Biochemist: The target is MOCS2A from Neoheterodontei, possibly just one domain of it: MGELVKITVLFFAKSRELVGNKSSELEVKSDVRPTDLLQSIISKHNSLQILSGSLLLSINEDYVDINSEEIVSLKSGDTVAVIPPISGG

The starting binder is a nanobody, numbered sequentially along its chain: QVQLQESGGGSVQAGGSLRLSCVASGSDFRIYFMDWYRQAPGKQRELVAGISSRGGTIYGDFVKGRFTISRDNAKNTVYLQMDSLKPEDTAVYYCAARVLDGDGDILLYWGHGTQVTVSS

In silico complex, binder last:
């Protein structure tokens, strides 16, 4: 069973511009699928929806495969980075 | 300042394999997110695979288990093992290094690219 934990979400480049802030705090279940974590972030920050198919995630500076079925474990104080795609323009 | 040099590209028939290498020089390789991107003529660059400094990996949807990214921090090298190659994998493959800074910016460095050609 996952407990609720408070994480810090960091926004970079285009995702920072769309959100209008470098960071946000979010409460999530401690054990989540990567895709559910991303959807929770987008639900709080709807402007990110335009990038939803191309966003990358890291947890504590470690890449997380959004398409993985594996559960990730989060702790209060963890940082989650929302990393936009490299674009041509 | 980071300099990246790709190698291992070439021509191969469909179903074949290639192993790409990217050697990084200049800065501390261990702190970088290292990615492979590809760009076919007339298309945008797309992510093939990425590996973080702590070893976590990501892959583009089209990879479907055919490619494997790995890194050797002692050699400042990232590898892309490409198996079961298809003609649609034909592209220039680029090594990229990115550093996420505390101001919400991404520092991005690119290699020169290596051509991969897969014939049917």
């Amino acid at each position: 069973m996952g407990e609720l934990v408070k994480i810090t979400v960091l926004f970079f480049a285009k995702s920072r511009e769309l959100v209008g802030n470098k960071s946000s705090e979010l409460e999530v279940k401690s054990d989540v699928r990567p895709t559910d974590l991303l959807q929770s972030i987008i639900s709080k920050h709807n402007s990110l929806q335009i990038l939803s198919g191309s966003l990358l995630l890291s947890i504590n500076e470690d890449y997380v495969d959004i398409n993985s079925e594996e559960i990730v474990s989060l702790k209060s104080g963890d940082t989650v980075a929302v990393i936009p795609p490299i674009s041509g323009g | 300042q980071v300099q990246l040099q790709e190698s291992g590209g070439g021509s191969v028939q469909a179903g074949g394999s290639l192993r790409l290498s990217c050697v990084a020089s200049g800065s501390d390789f261990r702190i970088y997110f290292m990615d492979w991107y590809r760009q076919a003529p007339g298309k945008q660059r797309e992510l093939v695979a990425g590996i973080s400094s702590r070893g976590g990996t990501i892959y583009g949807d089209f990879v479907k288990g055919r490619f494997t990214i790995s890194r050797d921090n002692a050699k400042n090298t990232v590898y892309l093992q490409m198996d079961s190659l298809k003609p649609e994998d034909t592209a220039v493959y680029y090594c990229a290094a990115r550093v996420l800074d505390g101001d919400g910016d991404i520092l991005l460095y690119w290699g020169h690219g290596t051509q991969v050609t897969v014939s049917s």

How does it sit?

Structural biologist: Its CDR1 and CDR2 gather around the target's E61, D62 and Y63 loop and the neighboring strand residues L56 and S58. CDR3 reaches target F12, A13 and I83, and joins framework residues against target I86. Structures and outcomes here are all computed, with a model's rating of the interface standing in for an experiment.

Biochemist: The starting design is our reference. What comes of round one, F to Y at position 33 in CDR1, with S to V at 52 and R to M at 54 in CDR2?

Structural biologist: It is far inferior by the score. No reliable pose emerges. Originally, F33 rests on target S58, E61 and Y63, while S52 and R54 hydrogen-bond to that target loop. Valine and methionine lack those polar groups, a plausible cause.

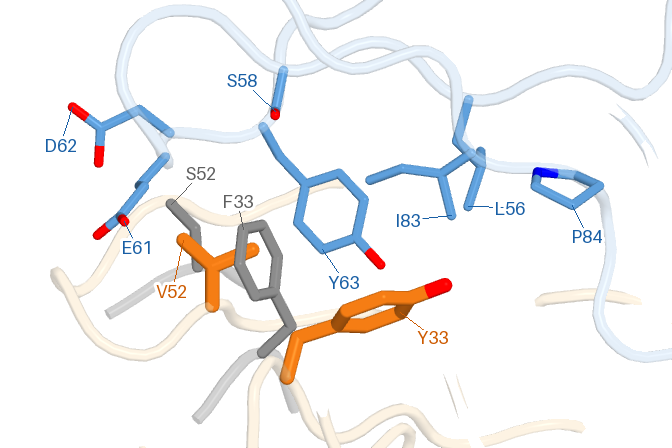
Binder edits F to Y at 33 and S to V at 52 near target S58, D62 and Y63, with old side chains gray, new ones orange and target residues blue. These views use one predicted model apiece and draw its polar contacts as dashes; the description keeps to bonds found in a majority of the models.

Biochemist: Round two has D to S at 35 in CDR1, G to N at 50 in CDR2 and D to G at 105 in CDR3.

Structural biologist: That is predicted to bind more weakly. N50 gains packing on target Y63, but the shorter S35 loses aspartate's hydrogen bond to it, perhaps a poor trade. Position 105 only grazes the target either way.

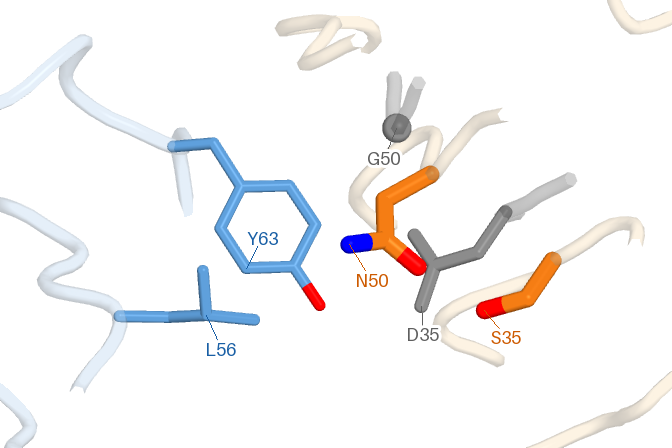
G to N at 50 and D to S at 35, beside target L56 and Y63.

Biochemist: And F to L at 33, with G to N at 55 and I to P at 58 in CDR2?

Structural biologist: Predicted binding is much weaker, and the placement is uncertain. The F33 ring goes, as does the isoleucine covering target L56, Y63 and D65. Replacing glycine and adding proline may also strain CDR2.

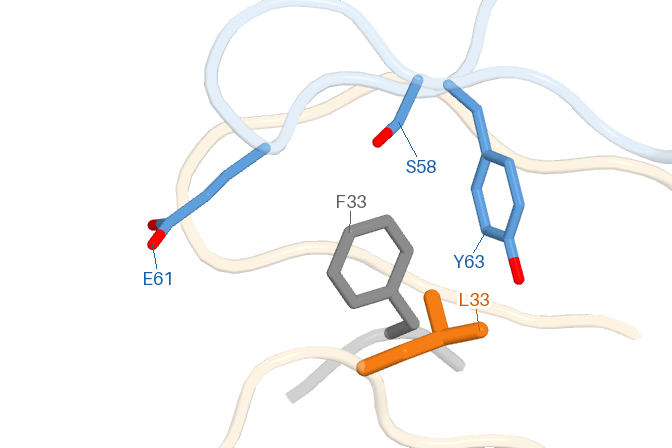
F to L at 33, with target S58, E61 and Y63.

Biochemist: Round four is L to T at 108, in CDR3.

Structural biologist: It is superior by the score and becomes the reference. Both side chains lie against target I86, while the binder's G104 backbone gains a hydrogen bond to R16 in a target helix. The smaller threonine may let CDR3 settle differently.

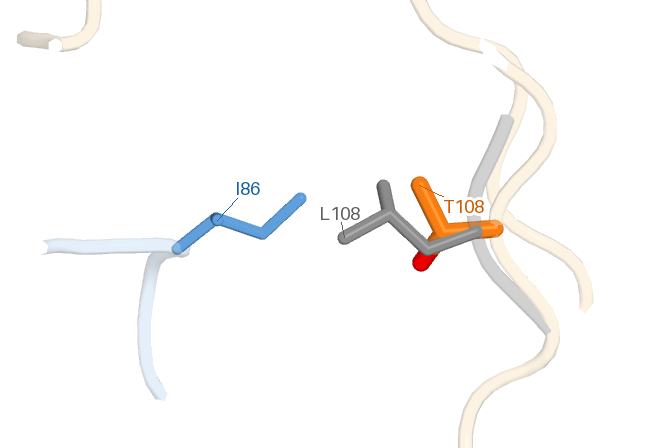
L to T at 108, next to target I86.

Biochemist: What about I to K at 31 in CDR1, S to G at 52 and T to L at 108?

Structural biologist: The score puts that below the reference. Position 31 makes no lasting contact either way. Glycine gives up serine's hydrogen bonds to target D62 and Y63, though binder S53 gains bonds to target E61. Restoring leucine also undoes the previous round's favorable edit.

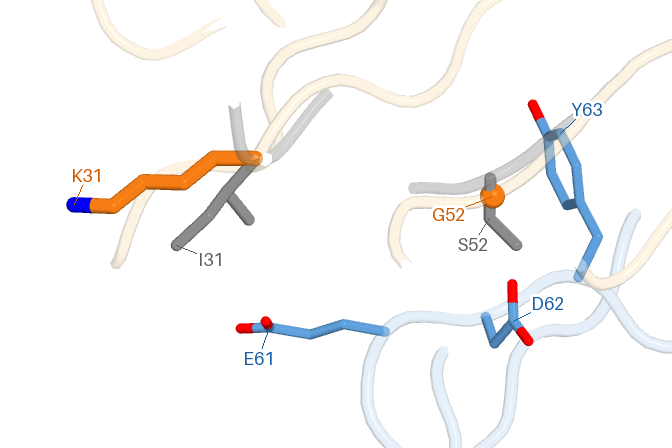
S to G at 52 and I to K at 31, with target E61, D62 and Y63.

Biochemist: Round six combines F to Y at 33, R to K at 54 and T to P at 108.

Structural biologist: This is predicted to bind more tightly, so all three carry forward. Y33 keeps ring packing on target Y63 and I83, and its hydroxyl adds a hydrogen bond to target S58. K54 bonds to the target's N60 backbone, and P108 stays on target I86. Binder D105 also engages target F12 and A13. No edit can take sole credit, but tyrosine evidently fits, which points toward the CDR2 edits in round one.

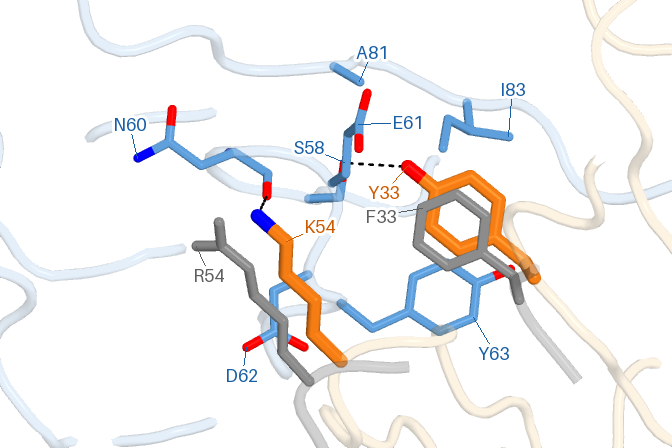
F to Y at 33 and R to K at 54, near target S58, N60, E61, Y63 and I83.

Biochemist: How does D to A at 105 fare?

Structural biologist: It is inferior by the score. Aspartate lies against target F12 and R16 and hydrogen-bonds to the target's A13 backbone, whereas alanine holds no stable contact. Since this edit comes alone, the side chain matters here, probably through that bond and a charge suited to the nearby arginine.

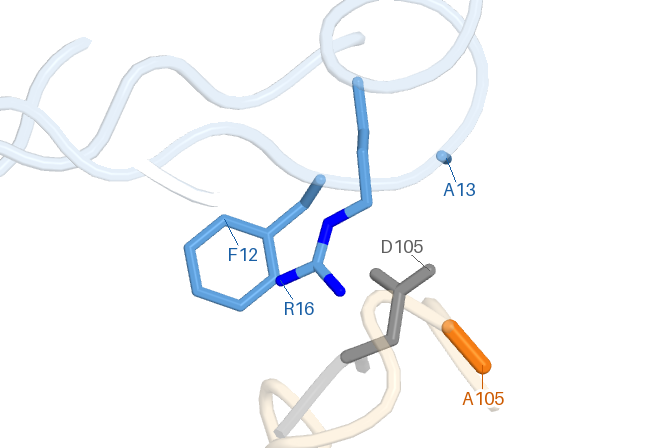
D to A at 105, facing target F12, A13 and R16.

Biochemist: Round eight brings Y to T at 33, S to L at 52 and I to V at 58.

Structural biologist: Expect much weaker binding. The model cannot place it with confidence. Threonine lacks tyrosine's reach, leucine cannot make serine's bonds, and valine offers target L56 less surface. All three original residues touch target Y63, so the losses may compound.

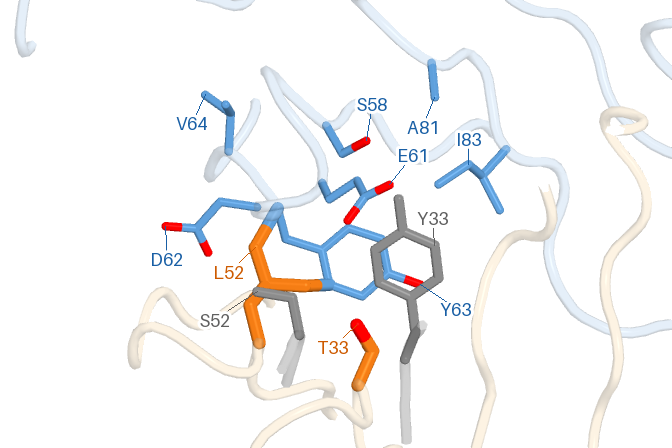
S to L at 52 and Y to T at 33, around target S58, D62 and Y63.

Biochemist: Then Y to F at 32 in CDR1, G to S at 55 and D to S at 105?

Structural biologist: By the score, it is far inferior. Position 32 still rests on target E61, and 55 still brushes target D62. S105 loses the bond to target A13 and only skims F12 and R16. That echoes round seven, though the contacts don't explain so large a drop.

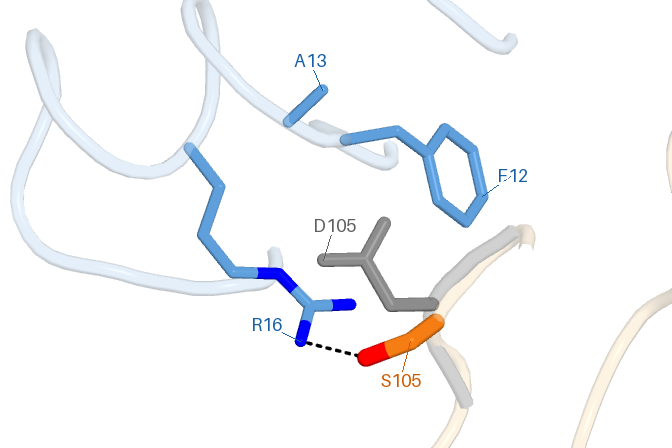
D to S at 105, with target F12, A13 and R16.

Biochemist: Round ten is Y to K at 33, D to N at 35 and G to S at 50.

Structural biologist: It is predicted to bind far more weakly. There is no dependable pose to read. All three positions face target Y63 in the reference, and losing both the aromatic ring and the carboxylate probably spoils its seat.

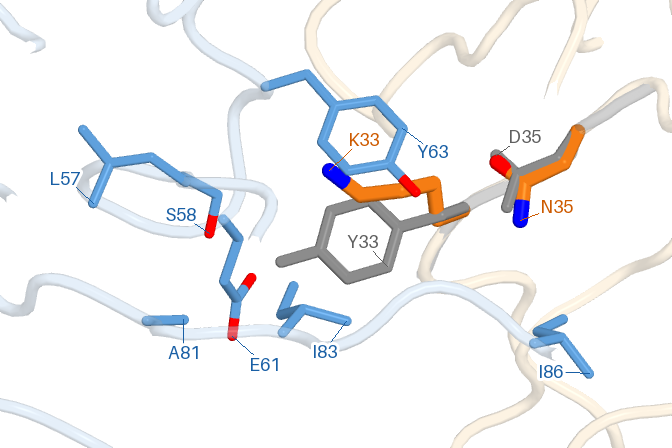
Y to K at 33 and D to N at 35, laid onto the reference's pose near target S58, Y63 and I83.

Biochemist: What happens with I to R at 31, plus G to N at 104 and D to G at 105 in CDR3?

Structural biologist: Predicted binding weakens. R31 finds no consistent partner, like the isoleucine before it. N104 loses glycine's backbone bond to target R16, and G105 loses the bond to target A13, so this stretch of CDR3 seems to loosen.

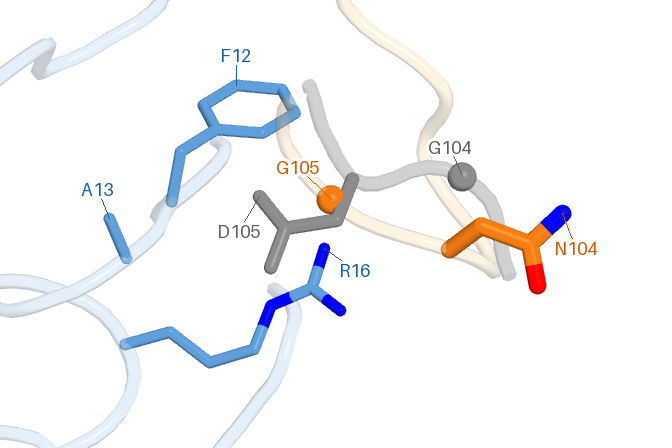
D to G at 105 and G to N at 104, beside target F12, A13 and R16.

Biochemist: Round twelve has K to G at 54, with G to S at 102 and I to A at 106 in CDR3.

Structural biologist: That set is superior by the score and is the new reference. G54 exchanges lysine's contacts with target N60, E61 and D62 for a backbone-to-backbone hydrogen bond with E61. Binder S52 and S53 also bond to E61, though S52 loses its bond to D62 and binder R30 its salt bridge to E61. Glycine may let the loops nest more closely. S102 newly touches target L10 and A106 still meets target F12, so the credit stays unassigned.

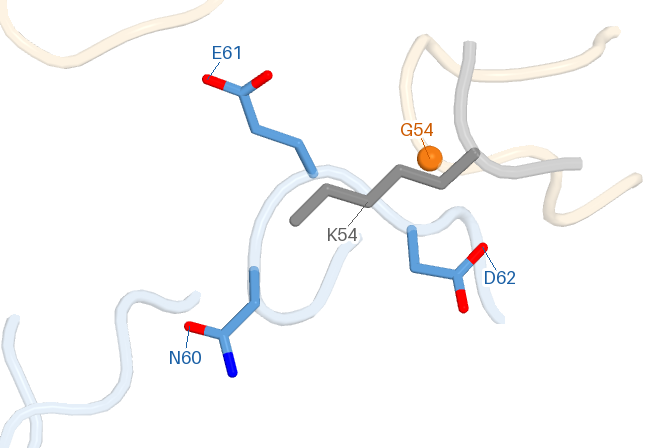
K to G at 54, against target N60, E61 and D62.

Biochemist: And Y to L at 33, G to S at 54 and A to G at 106?

Structural biologist: The prediction is for much weaker binding. L33 keeps only target Y63, losing the S58 bond and the packing on E61 and I83. S54 bonds to target D62, but the CDR2 bonds to E61 disappear. G106, with no methyl group, scarcely reaches target F12.

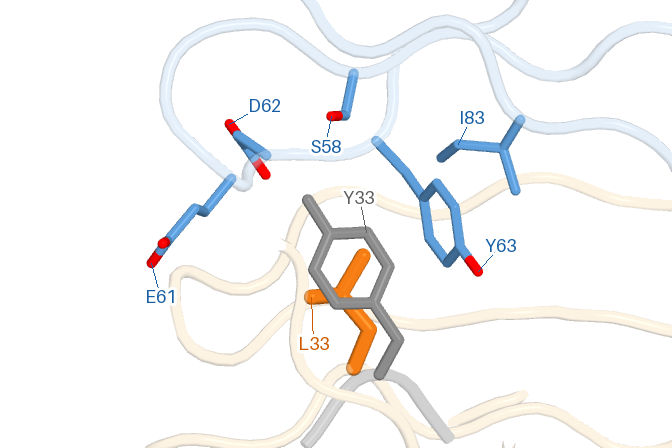
Y to L at 33, with target S58, E61, Y63 and I83.

Biochemist: Round fourteen takes Y to L at 33, G to V at 55 and A to F at 106.

Structural biologist: It comes out far inferior by the score. F106 covers target F12 and I83, and the V55 backbone bonds to target D62. However, leucine again cannot bond to target S58, and CDR2 again trades its E61 bonds for D62. Those shared losses may outweigh the added packing.

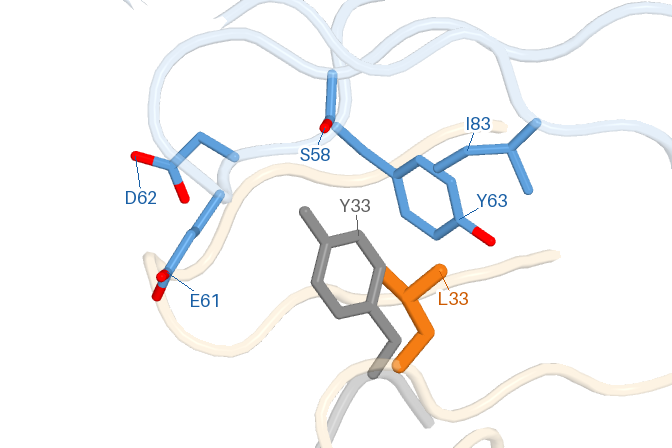
Y to L at 33, among target S58, D62, Y63 and I83.

Biochemist: What about P to N at 108?

Structural biologist: That is predicted to bind more weakly. Asparagine still touches target I86, but binder A106 comes off target F12, and a salt bridge from binder D103 to target K22 doesn't compensate. Proline may hold CDR3 in a useful shape, and it is a better chemical match for isoleucine.

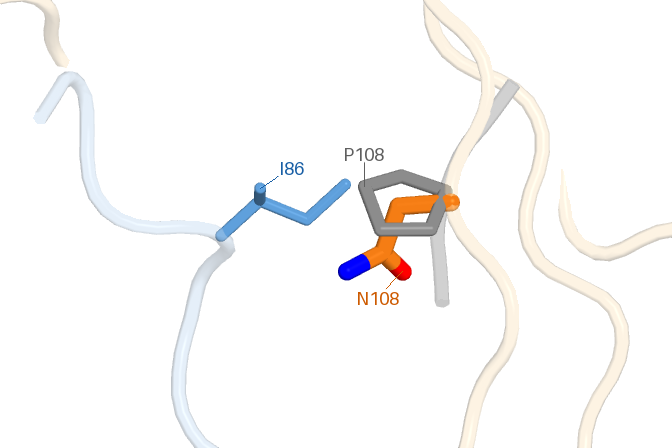
P to N at 108, beside target I86.

Biochemist: Round sixteen is Y to E at 33, with L to I at 100 and P to L at 108 in CDR3.

Structural biologist: The score rates it far inferior. No convincing pose forms. Glutamate would put a negative charge near target E61 in place of the ring. Isoleucine may also fit target F12 and I83 less well than leucine, and proline's rigidity is gone.

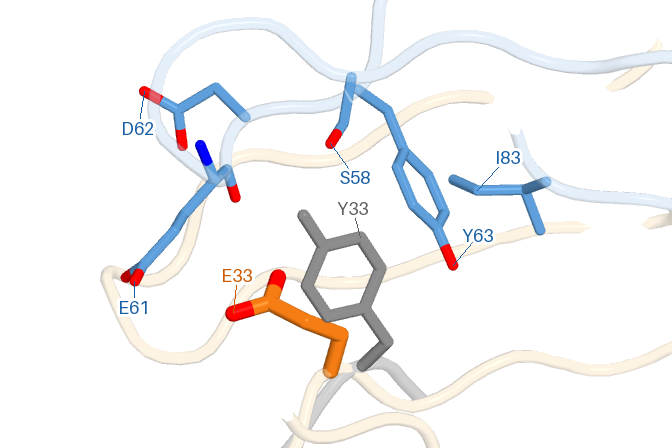
Y to E at 33, near target S58, E61, D62 and Y63.

Biochemist: How about D to N at 35, G to N at 56 in CDR2 and S to Y at 102?

Structural biologist: It is expected to bind much more weakly. The pose is unresolved, so causes are tentative. Asparagine may alter the bond from 35 to target Y63, or disturb the glycine backbone at 56 that bonds to target D62. Tyrosine may crowd target L10.

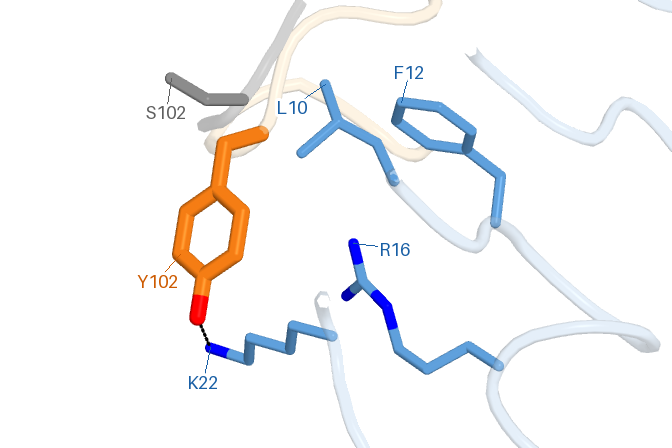
S to Y at 102, with target L10, F12, R16 and K22.

Biochemist: Which design is best overall?

Structural biologist: The round twelve design, which is far superior to the start by the score and has a confidently predicted interface. It differs by Y33, G54, S102, A106 and P108: QVQLQESGGGSVQAGGSLRLSCVASGSDFRIYYMDWYRQAPGKQRELVAGISSGGGTIYGDFVKGRFTISRDNAKNTVYLQMDSLKPEDTAVYYCAARVLDSDGDALPYWGHGTQVTVSS

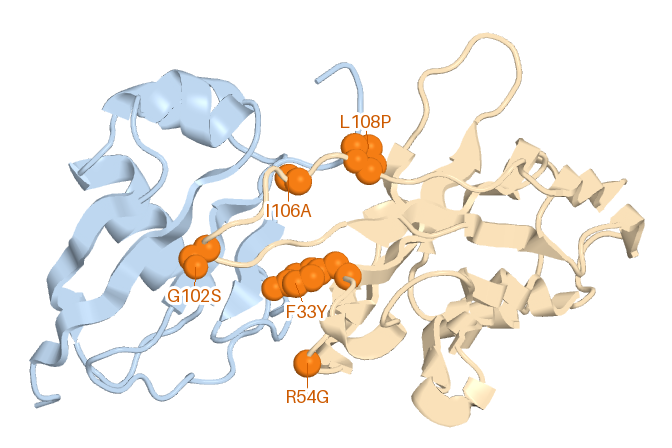
The final complex, target pale blue and binder pale orange, with side chains that differ from the start as orange spheres.

Biochemist: So what does this target want from a binder?

Structural biologist: The predictions favor an aromatic ring at binder position 33, with tyrosine covering target Y63 and I83 while bonding to S58. Around target Y63, they favor D35 and S52 for hydrogen bonds and I58 for packing. CDR2 does best with small residues, including glycines at 54 to 56, running along target E61 and D62.

In CDR3, the favored design puts L100 and A106 on target F12, G104 by target R16, and aspartate at 105. Compact P108 joins the binder's Y37, R98 and W110 around target I86.

They argue against nonaromatic residues at 33, larger hydrophobic ones at 52, and replacing D35 or D105. At 108, leucine trails threonine and asparagine trails proline. Only 105 and 108 are edited alone, so the other preferences are inferred from combinations.